Client: The target is the small ribosomal subunit protein bS6 from Candidatus Shapirobacteria: MKRNYELVVILNSEIKAEEQEETVSRIKKIISSVKGELISAKDWGKKEFTYPINKKPSGVYFLFEYEAEPQTVTLVKQRLQLEEKVVRYLLTVVERRPVKS

The starting binder is a nanobody: QVQLVESGGGLVQAGGSLRLSCAASESISSFKTMGWFRQAPGPEREFVATIFRGLPLTYYRNSVKGRFTISRDNAKNTVYLQMNNMKPEDTAVYYCAASGRIGLDDPSEYDYWGQGTQVTVSS

Predicted structure:
């Protein structure tokens, strides 16, 4: 059964826009490689971290929403870890809260 | 069902400090995003601050950056907004908001809202 996922990716803020676009393109290919269906991709821009990560004060945030089978989560994470320009990522399932009748 | 209750509002002199609290009826670890918005006279709620579960990010409206700090205490099921060096333009009803998804500064990204607490900054 497919689930909706939210993937936040934080890129190194010191790379050029072209390299950011190439990295975003590779992330989209990772999603499609696991038969994921991309719903949206949002550029949140450069943000300051609450504490330094890899000695950097900021990063460029992207939010991807996609639909895929739950068993693909591990492979997506593994492929994201190979991305040199990705400082950190967070992959979570979209949770729906039931409305009481 | 989720209930959010703000407290800590009131009257403060310009330059003063105030801390707002937002208590949740469920564990705040169940929300990916929590934030504070405010509404002065007018139809729209204005973004103030956002905090996330699992991301190293607190995000602020530019006019409050350096003066306001959002934080969370999972043990007390509470999100805080520490407001320092307050200015008359900070006068508003402050609302706590939460989402089970990842959001940022858009009110439409938030599913649950408190009833608000009045903050008034005297000149």
């Amino acid at each position: 059964m497919k689930r909706n996922y939210e993937l936040v990716v934080i890129l190194n803020s010191e790379i050029k826009a072209e390299e950011q676009e190439e990295t975003v393109s590779r992330i989209k290919k990772i999603i499609s490689s696991v038969k994921g269906e991309l719903i949206s991709a949002k550029d949140w821009g450069k943000k300051e971290f609450t504490y330094p990560i890899n000695k950097k004060p900021s990063g460029v945030y992207f939010l991807f929403e996609y639909e895929a089978e739950p068993q693909t989560v591990t492979l997506v994470k593994q492929r994201l870890q190979l991305e040199e320009k990705v400082v950190r990522y967070l992959l979570t399932v979209v949770e729906r809260r039931p409305v009481k009748s | 069902q989720v209930q959010l209750v703000e407290s800590g509002g009131g009257l403060v002199q310009a330059g003063g400090s105030l801390r707002l609290s937002c208590a949740a009826s469920e564990s705040i670890s169940s929300f990916k995003t929590m934030g504070w918005f405010r509404q002065a006279p007018g139809p729209e709620r204005e973004f103030v601050a956002t905090i996330f579960r699992g991301l190293p990010l607190t995000y602020y409206r530019n006019s409050v950056k350096g003066r306001f700090t959002i934080s969370r205490d999972n043990a007390k099921n509470t999100v805080y907004l520490q407001m320092n060096n307050m200015k008359p333009e900070d006068t508003a009803v402050y609302y706590c908001a939460a989402s089970g998804r990842i959001g940022l500064d858009d009110p439409s990204e938030y599913d649950y809202w408190g009833q608000g607490t009045q903050v008034t900054v005297s000149s």

How does it sit on the target?

Consultant: The structures and effects I describe are computed predictions, plausible but never measured. The binder lies across the target's strands and an adjoining loop. Its F52, I102 and L104 gather around target W44, while its L55 rests on target V8 and L90. Binder residues P56 to Y59, in CDR2, run beside target K47 and the loop around T50. In CDR1, binder K32 forms a salt bridge with target E6 and hydrogen bonds with target T92 and V93. This design is our first baseline.

Client: What does the first trial, L104→P in CDR3, do to affinity?

Consultant: It reduces predicted affinity. Leucine lies against target W44, whereas the proline variant has no reliable placement. Proline is shorter and constrains the backbone, so it may both lose that contact and distort CDR3. Leucine stays.

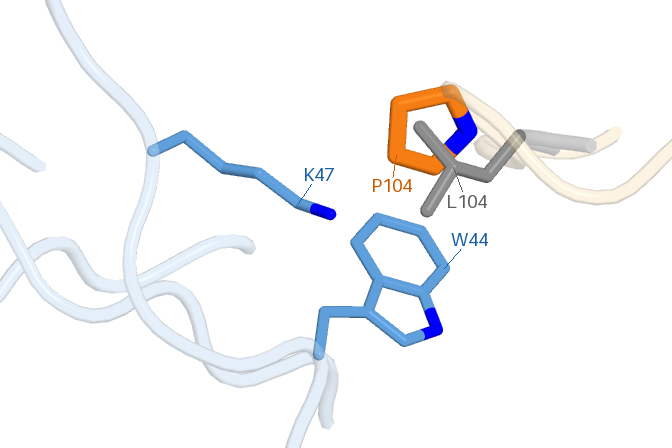
L104→P beside target W44 and K47, with the old side chain gray, the new one orange and target residues blue. Here and below, any dashes link polar atoms that lie close in one sampled model; the text goes by what most predictions agree on, which may be fewer bonds.

Client: Would the G103→L variant bind less well than the baseline?

Consultant: No, it is predicted to bind better, and becomes the baseline. Leucine only grazes target W44, as glycine does, but a salt bridge appears between binder E109 and target K42. The benefit may be indirect, with a less flexible residue helping to settle CDR3.

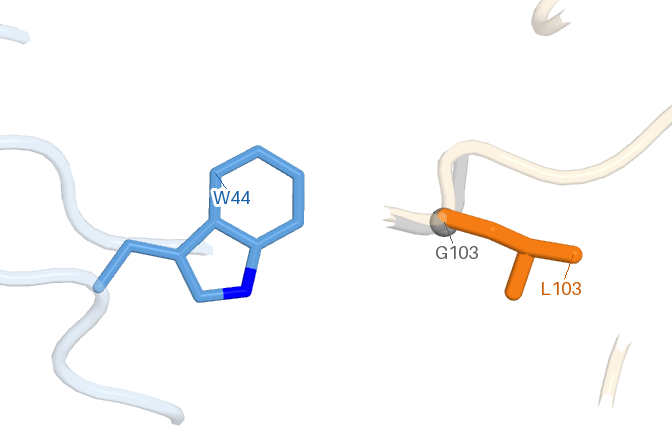
G103→L beside target W44.

Client: Is I102→G, next door, deleterious to binding?

Consultant: Yes, severely so in the prediction. Isoleucine fits against target E6, V8, W44 and L63, and its backbone hydrogen bonds to E6. With glycine, no dependable binding arrangement emerges. I infer that this side chain is a hydrophobic anchor on the target's strands, and it is retained.

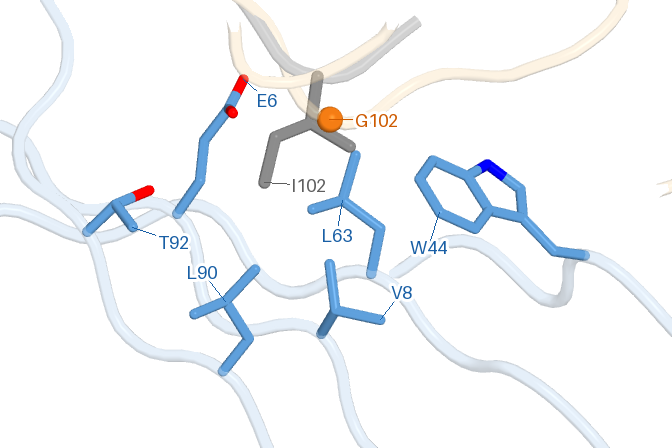
I102→G with target E6, V8, W44, L63, L90 and T92.

Client: How does G54→L, in CDR2, affect affinity?

Consultant: It raises the computed affinity. Glycine scarcely reaches target L90, while leucine nestles against it. Covering more of that nonpolar surface probably helps, even though binder P56 loses contact with target I10. The baseline now carries G54→L/G103→L.

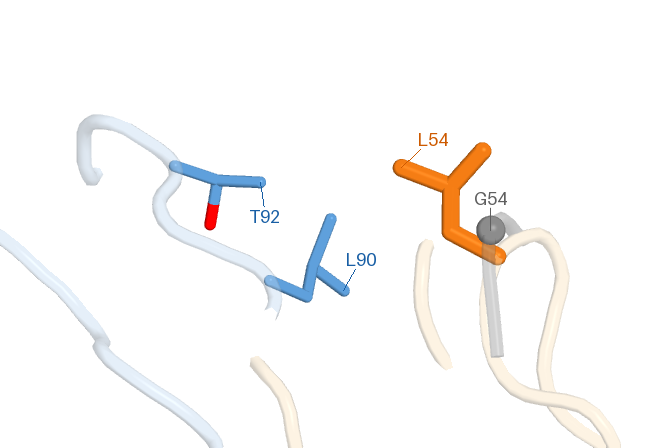
G54→L near target L90 and T92.

Client: Would E109→W, in CDR3, bind less well than that baseline?

Consultant: Yes, weaker binding is expected, so glutamate stays. Its salt bridge with target K42 disappears, and tryptophan finds no lasting contact. Binder R101 gains a salt bridge with target E6, but that apparently fails to compensate.

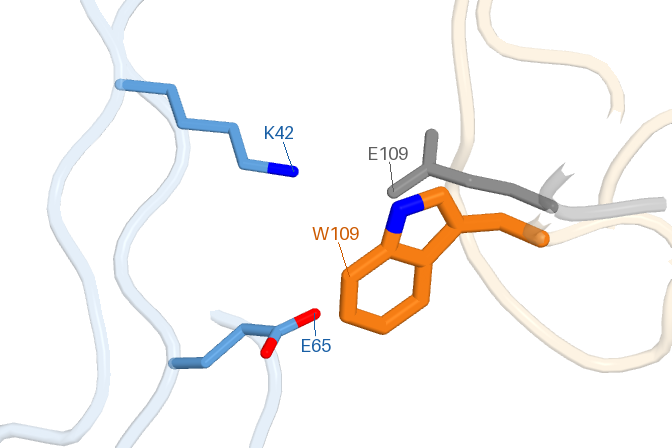
E109→W with target K42 and E65.

Client: Does S30→A, in CDR1, harm binding?

Consultant: No, it is predicted to be neutral. Neither serine nor alanine keeps in contact with the target, so removing the hydroxyl seems to cost the interface little. The baseline is unchanged.

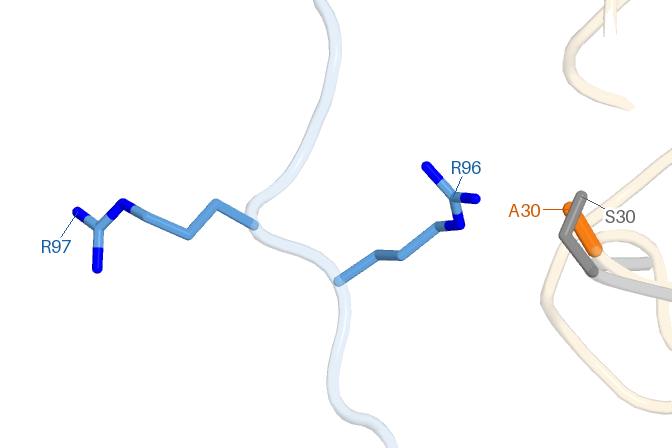
S30→A with target R96 and R97.

Client: What happens to affinity with P56→N, in CDR2?

Consultant: Modelled affinity falls. Proline sits against target Y51 and I53, and its backbone hydrogen bonds to target T50. Asparagine keeps the bonding and the Y51 contact but loses I53. Binder L57 and T58 gain backbone hydrogen bonds to target T50, though T58 stops packing there, and binder L104 reaches target K47. Proline's rigid, nonpolar ring seems worth more than those additions, and it stays.

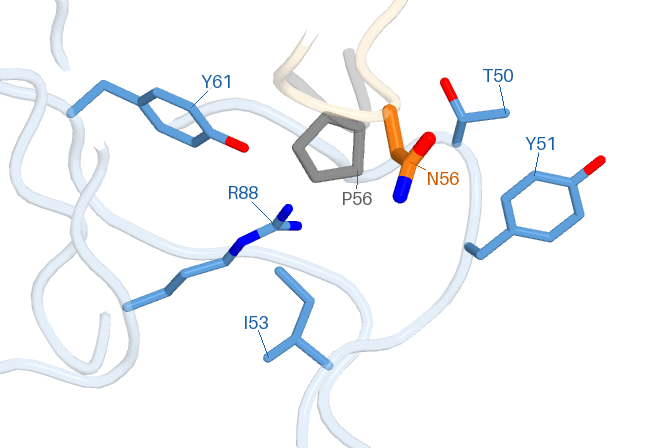
P56→N among target T50, Y51, I53, Y61 and R88.

Client: Would L103→I bind more weakly than the baseline?

Consultant: No, it is predicted to bind about as well. Both side chains merely brush target W44, and a new contact between binder L57 and that tryptophan brings no evident gain. This CDR3 position seems indifferent to where the side chain branches. Leucine is kept.

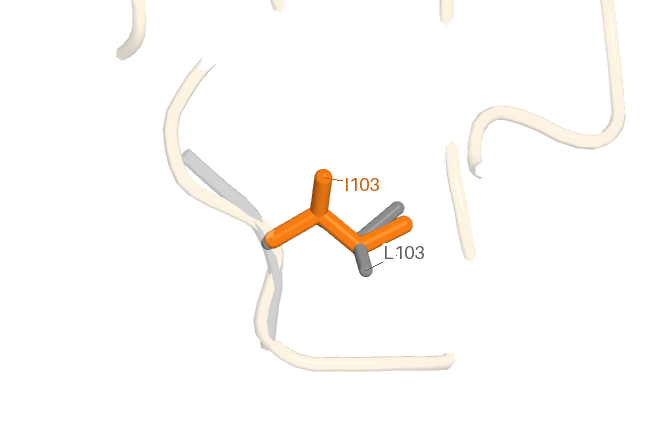
L103→I, with no target residue close enough to be drawn.

Client: Is the CDR2 substitution T58→N detrimental?

Consultant: No, it is computed to be advantageous. Threonine and asparagine both lean on target T50, and a small polar residue is a reasonable neighbor for it, but the contacts don't explain the preference. The baseline becomes G54→L/T58→N/G103→L.

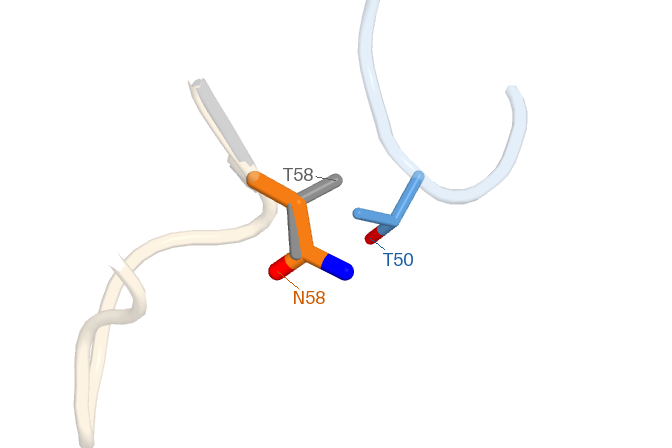
T58→N beside target T50.

Client: What does L54→I do to affinity?

Consultant: It lowers predicted affinity, so leucine remains. Both isomers touch target L90, so that contact alone can't account for the difference. Isoleucine branches closer to the backbone and may fit this part of CDR2 less comfortably, despite being similarly hydrophobic.

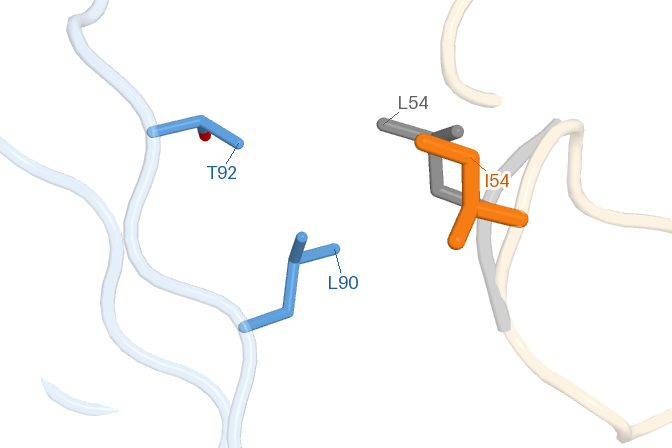
L54→I near target L90 and T92.

Client: Would the Y112→F variant bind less well than the baseline?

Consultant: No, its expected binding is about the same. In the current baseline, this CDR3 tyrosine only skims target P98 and K100. Phenylalanine settles onto P98, while binder I102 loses contact with target L63. Those changes may offset each other, and tyrosine is kept.

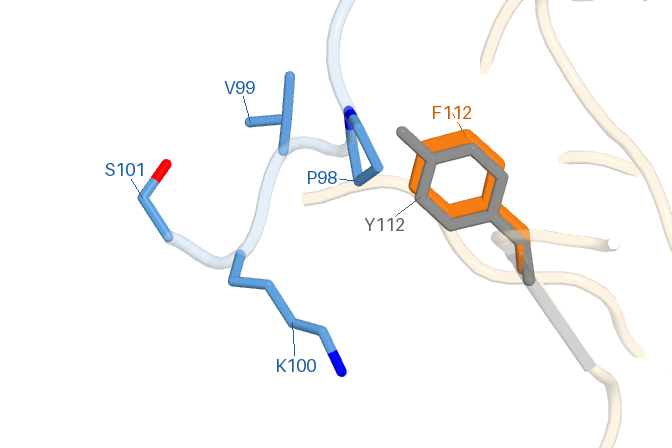
Y112→F with target P98, V99, K100 and S101.

Client: Is Y59→P, in CDR2, deleterious?

Consultant: Yes, it is predicted to weaken binding. Tyrosine lies against target K47, whose long side chain offers a good surface for an aromatic ring. Proline makes no sustained contact, and binder P56 also loses touch with target I53, suggesting that the disturbance spreads along the loop. Tyrosine stays.

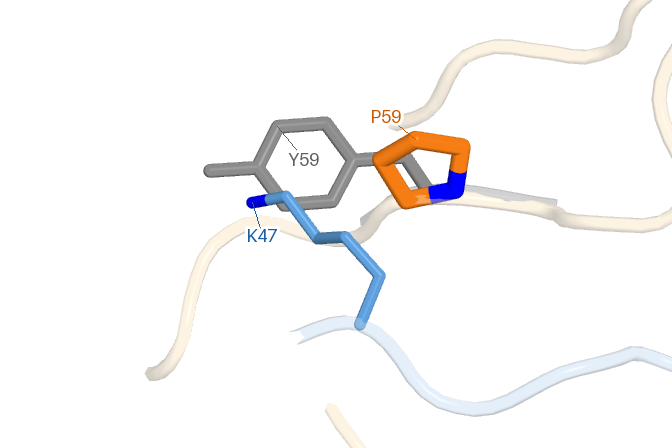
Y59→P beside target K47.

Client: How does affinity respond to R101→K, in CDR3?

Consultant: Computed affinity drops, and arginine is retained. In this baseline it forms a salt bridge with target E65, and so does lysine, leaving the loss unexplained by the contacts. Arginine's longer reach and broader charged group may give a better pairing geometry.

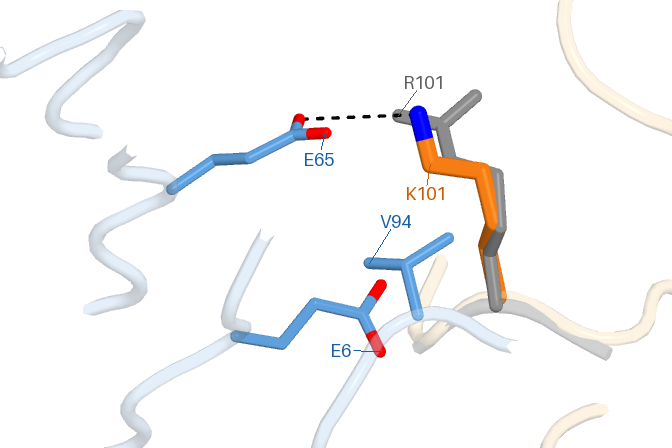
R101→K with target E6, E65 and V94.

Client: Would F52→R, in CDR2, bind less well than the baseline?

Consultant: Yes, far less well, according to the prediction. Phenylalanine presses against target W44, which arginine hardly contacts. Binder R101 also loses its salt bridge with target E65, and binder I102 loses target L63. Replacing the aromatic ring with a charged group probably unsettles the hydrophobic cluster that CDR2 and CDR3 share.

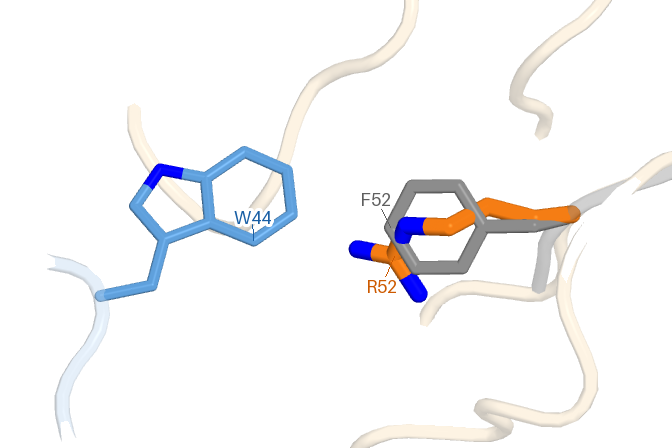
F52→R beside target W44.

Client: Is E109→W harmful on the present baseline, which includes T58→N?

Consultant: Yes, it is again predicted to be deleterious. Tryptophan gives up the salt bridge with target K42 and finds no stable partner, and this time binder I102 loses target L63. The missing charge pair is common to both trials, making it the likelier cause. Glutamate stays.

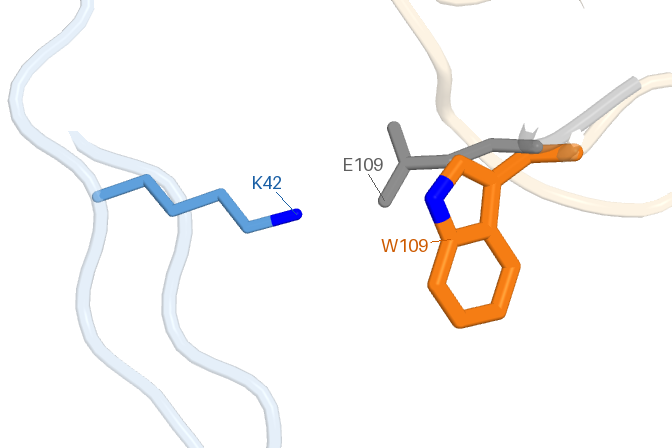
E109→W beside target K42.

Client: What does S30→V do to affinity?

Consultant: It leaves predicted affinity about where it is. Valine, like serine and alanine, has no persistent contact with the target, which probably explains this CDR1 position's tolerance. The baseline keeps serine.

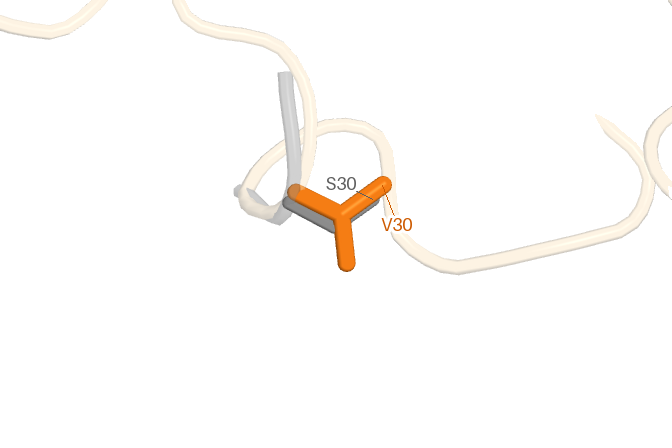
S30→V, with no target residue close enough to be drawn.

Client: Which design comes out best overall?

Consultant: The G54→L/T58→N/G103→L variant, which has a confidently modelled interface and is predicted to bind far better than the start. Its sequence is: QVQLVESGGGLVQAGGSLRLSCAASESISSFKTMGWFRQAPGPEREFVATIFRLLPLNYYRNSVKGRFTISRDNAKNTVYLQMNNMKPEDTAVYYCAASGRILLDDPSEYDYWGQGTQVTVSS

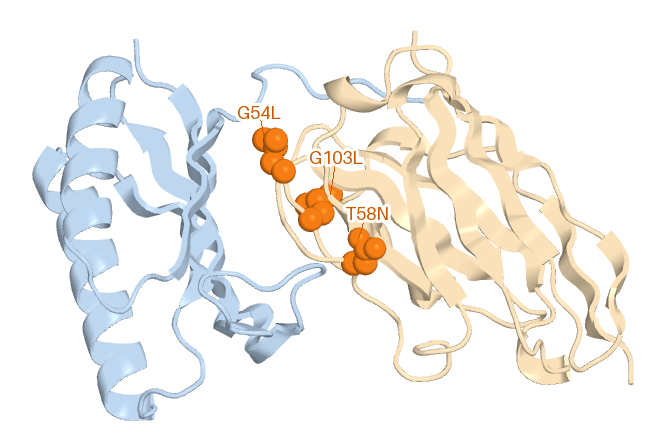
The final complex, with the target pale blue, the binder pale orange and the side chains of G54→L/T58→N/G103→L as orange spheres.

Client: What does this target want from a binder?

Consultant: The predictions chiefly favor hydrophobic cover for its strands. Binder F52 supplies an aromatic ring and I102 and L104 supply aliphatic bulk around target W44, with I102 also reaching target V8 and L63. Leucines at binder positions 54 and 55 extend that cover over target L90.

Around the target's loop, they favor binder P56 against target Y51 and I53, binder N58 against target T50, and binder Y59 against target K47. Complementary charges complete the interface, with binder R101 paired to target E65 and binder E109 to target K42. Binder K32 pairs with target E6, though no trial tests it, or binder L55. At binder position 103, leucine is favored over glycine despite little direct contact, and isoleucine serves about as well. Binder positions 30 and 112 tolerate the substitutions tried.

Above all, the predictions favor avoiding glycine at binder position 102 and arginine at 52. They also disfavor proline at 59 or 104, asparagine at 56 and tryptophan at 109. Even the conservative L54→I and R101→K lower predicted affinity, so side-chain shape appears to matter alongside hydrophobicity and charge.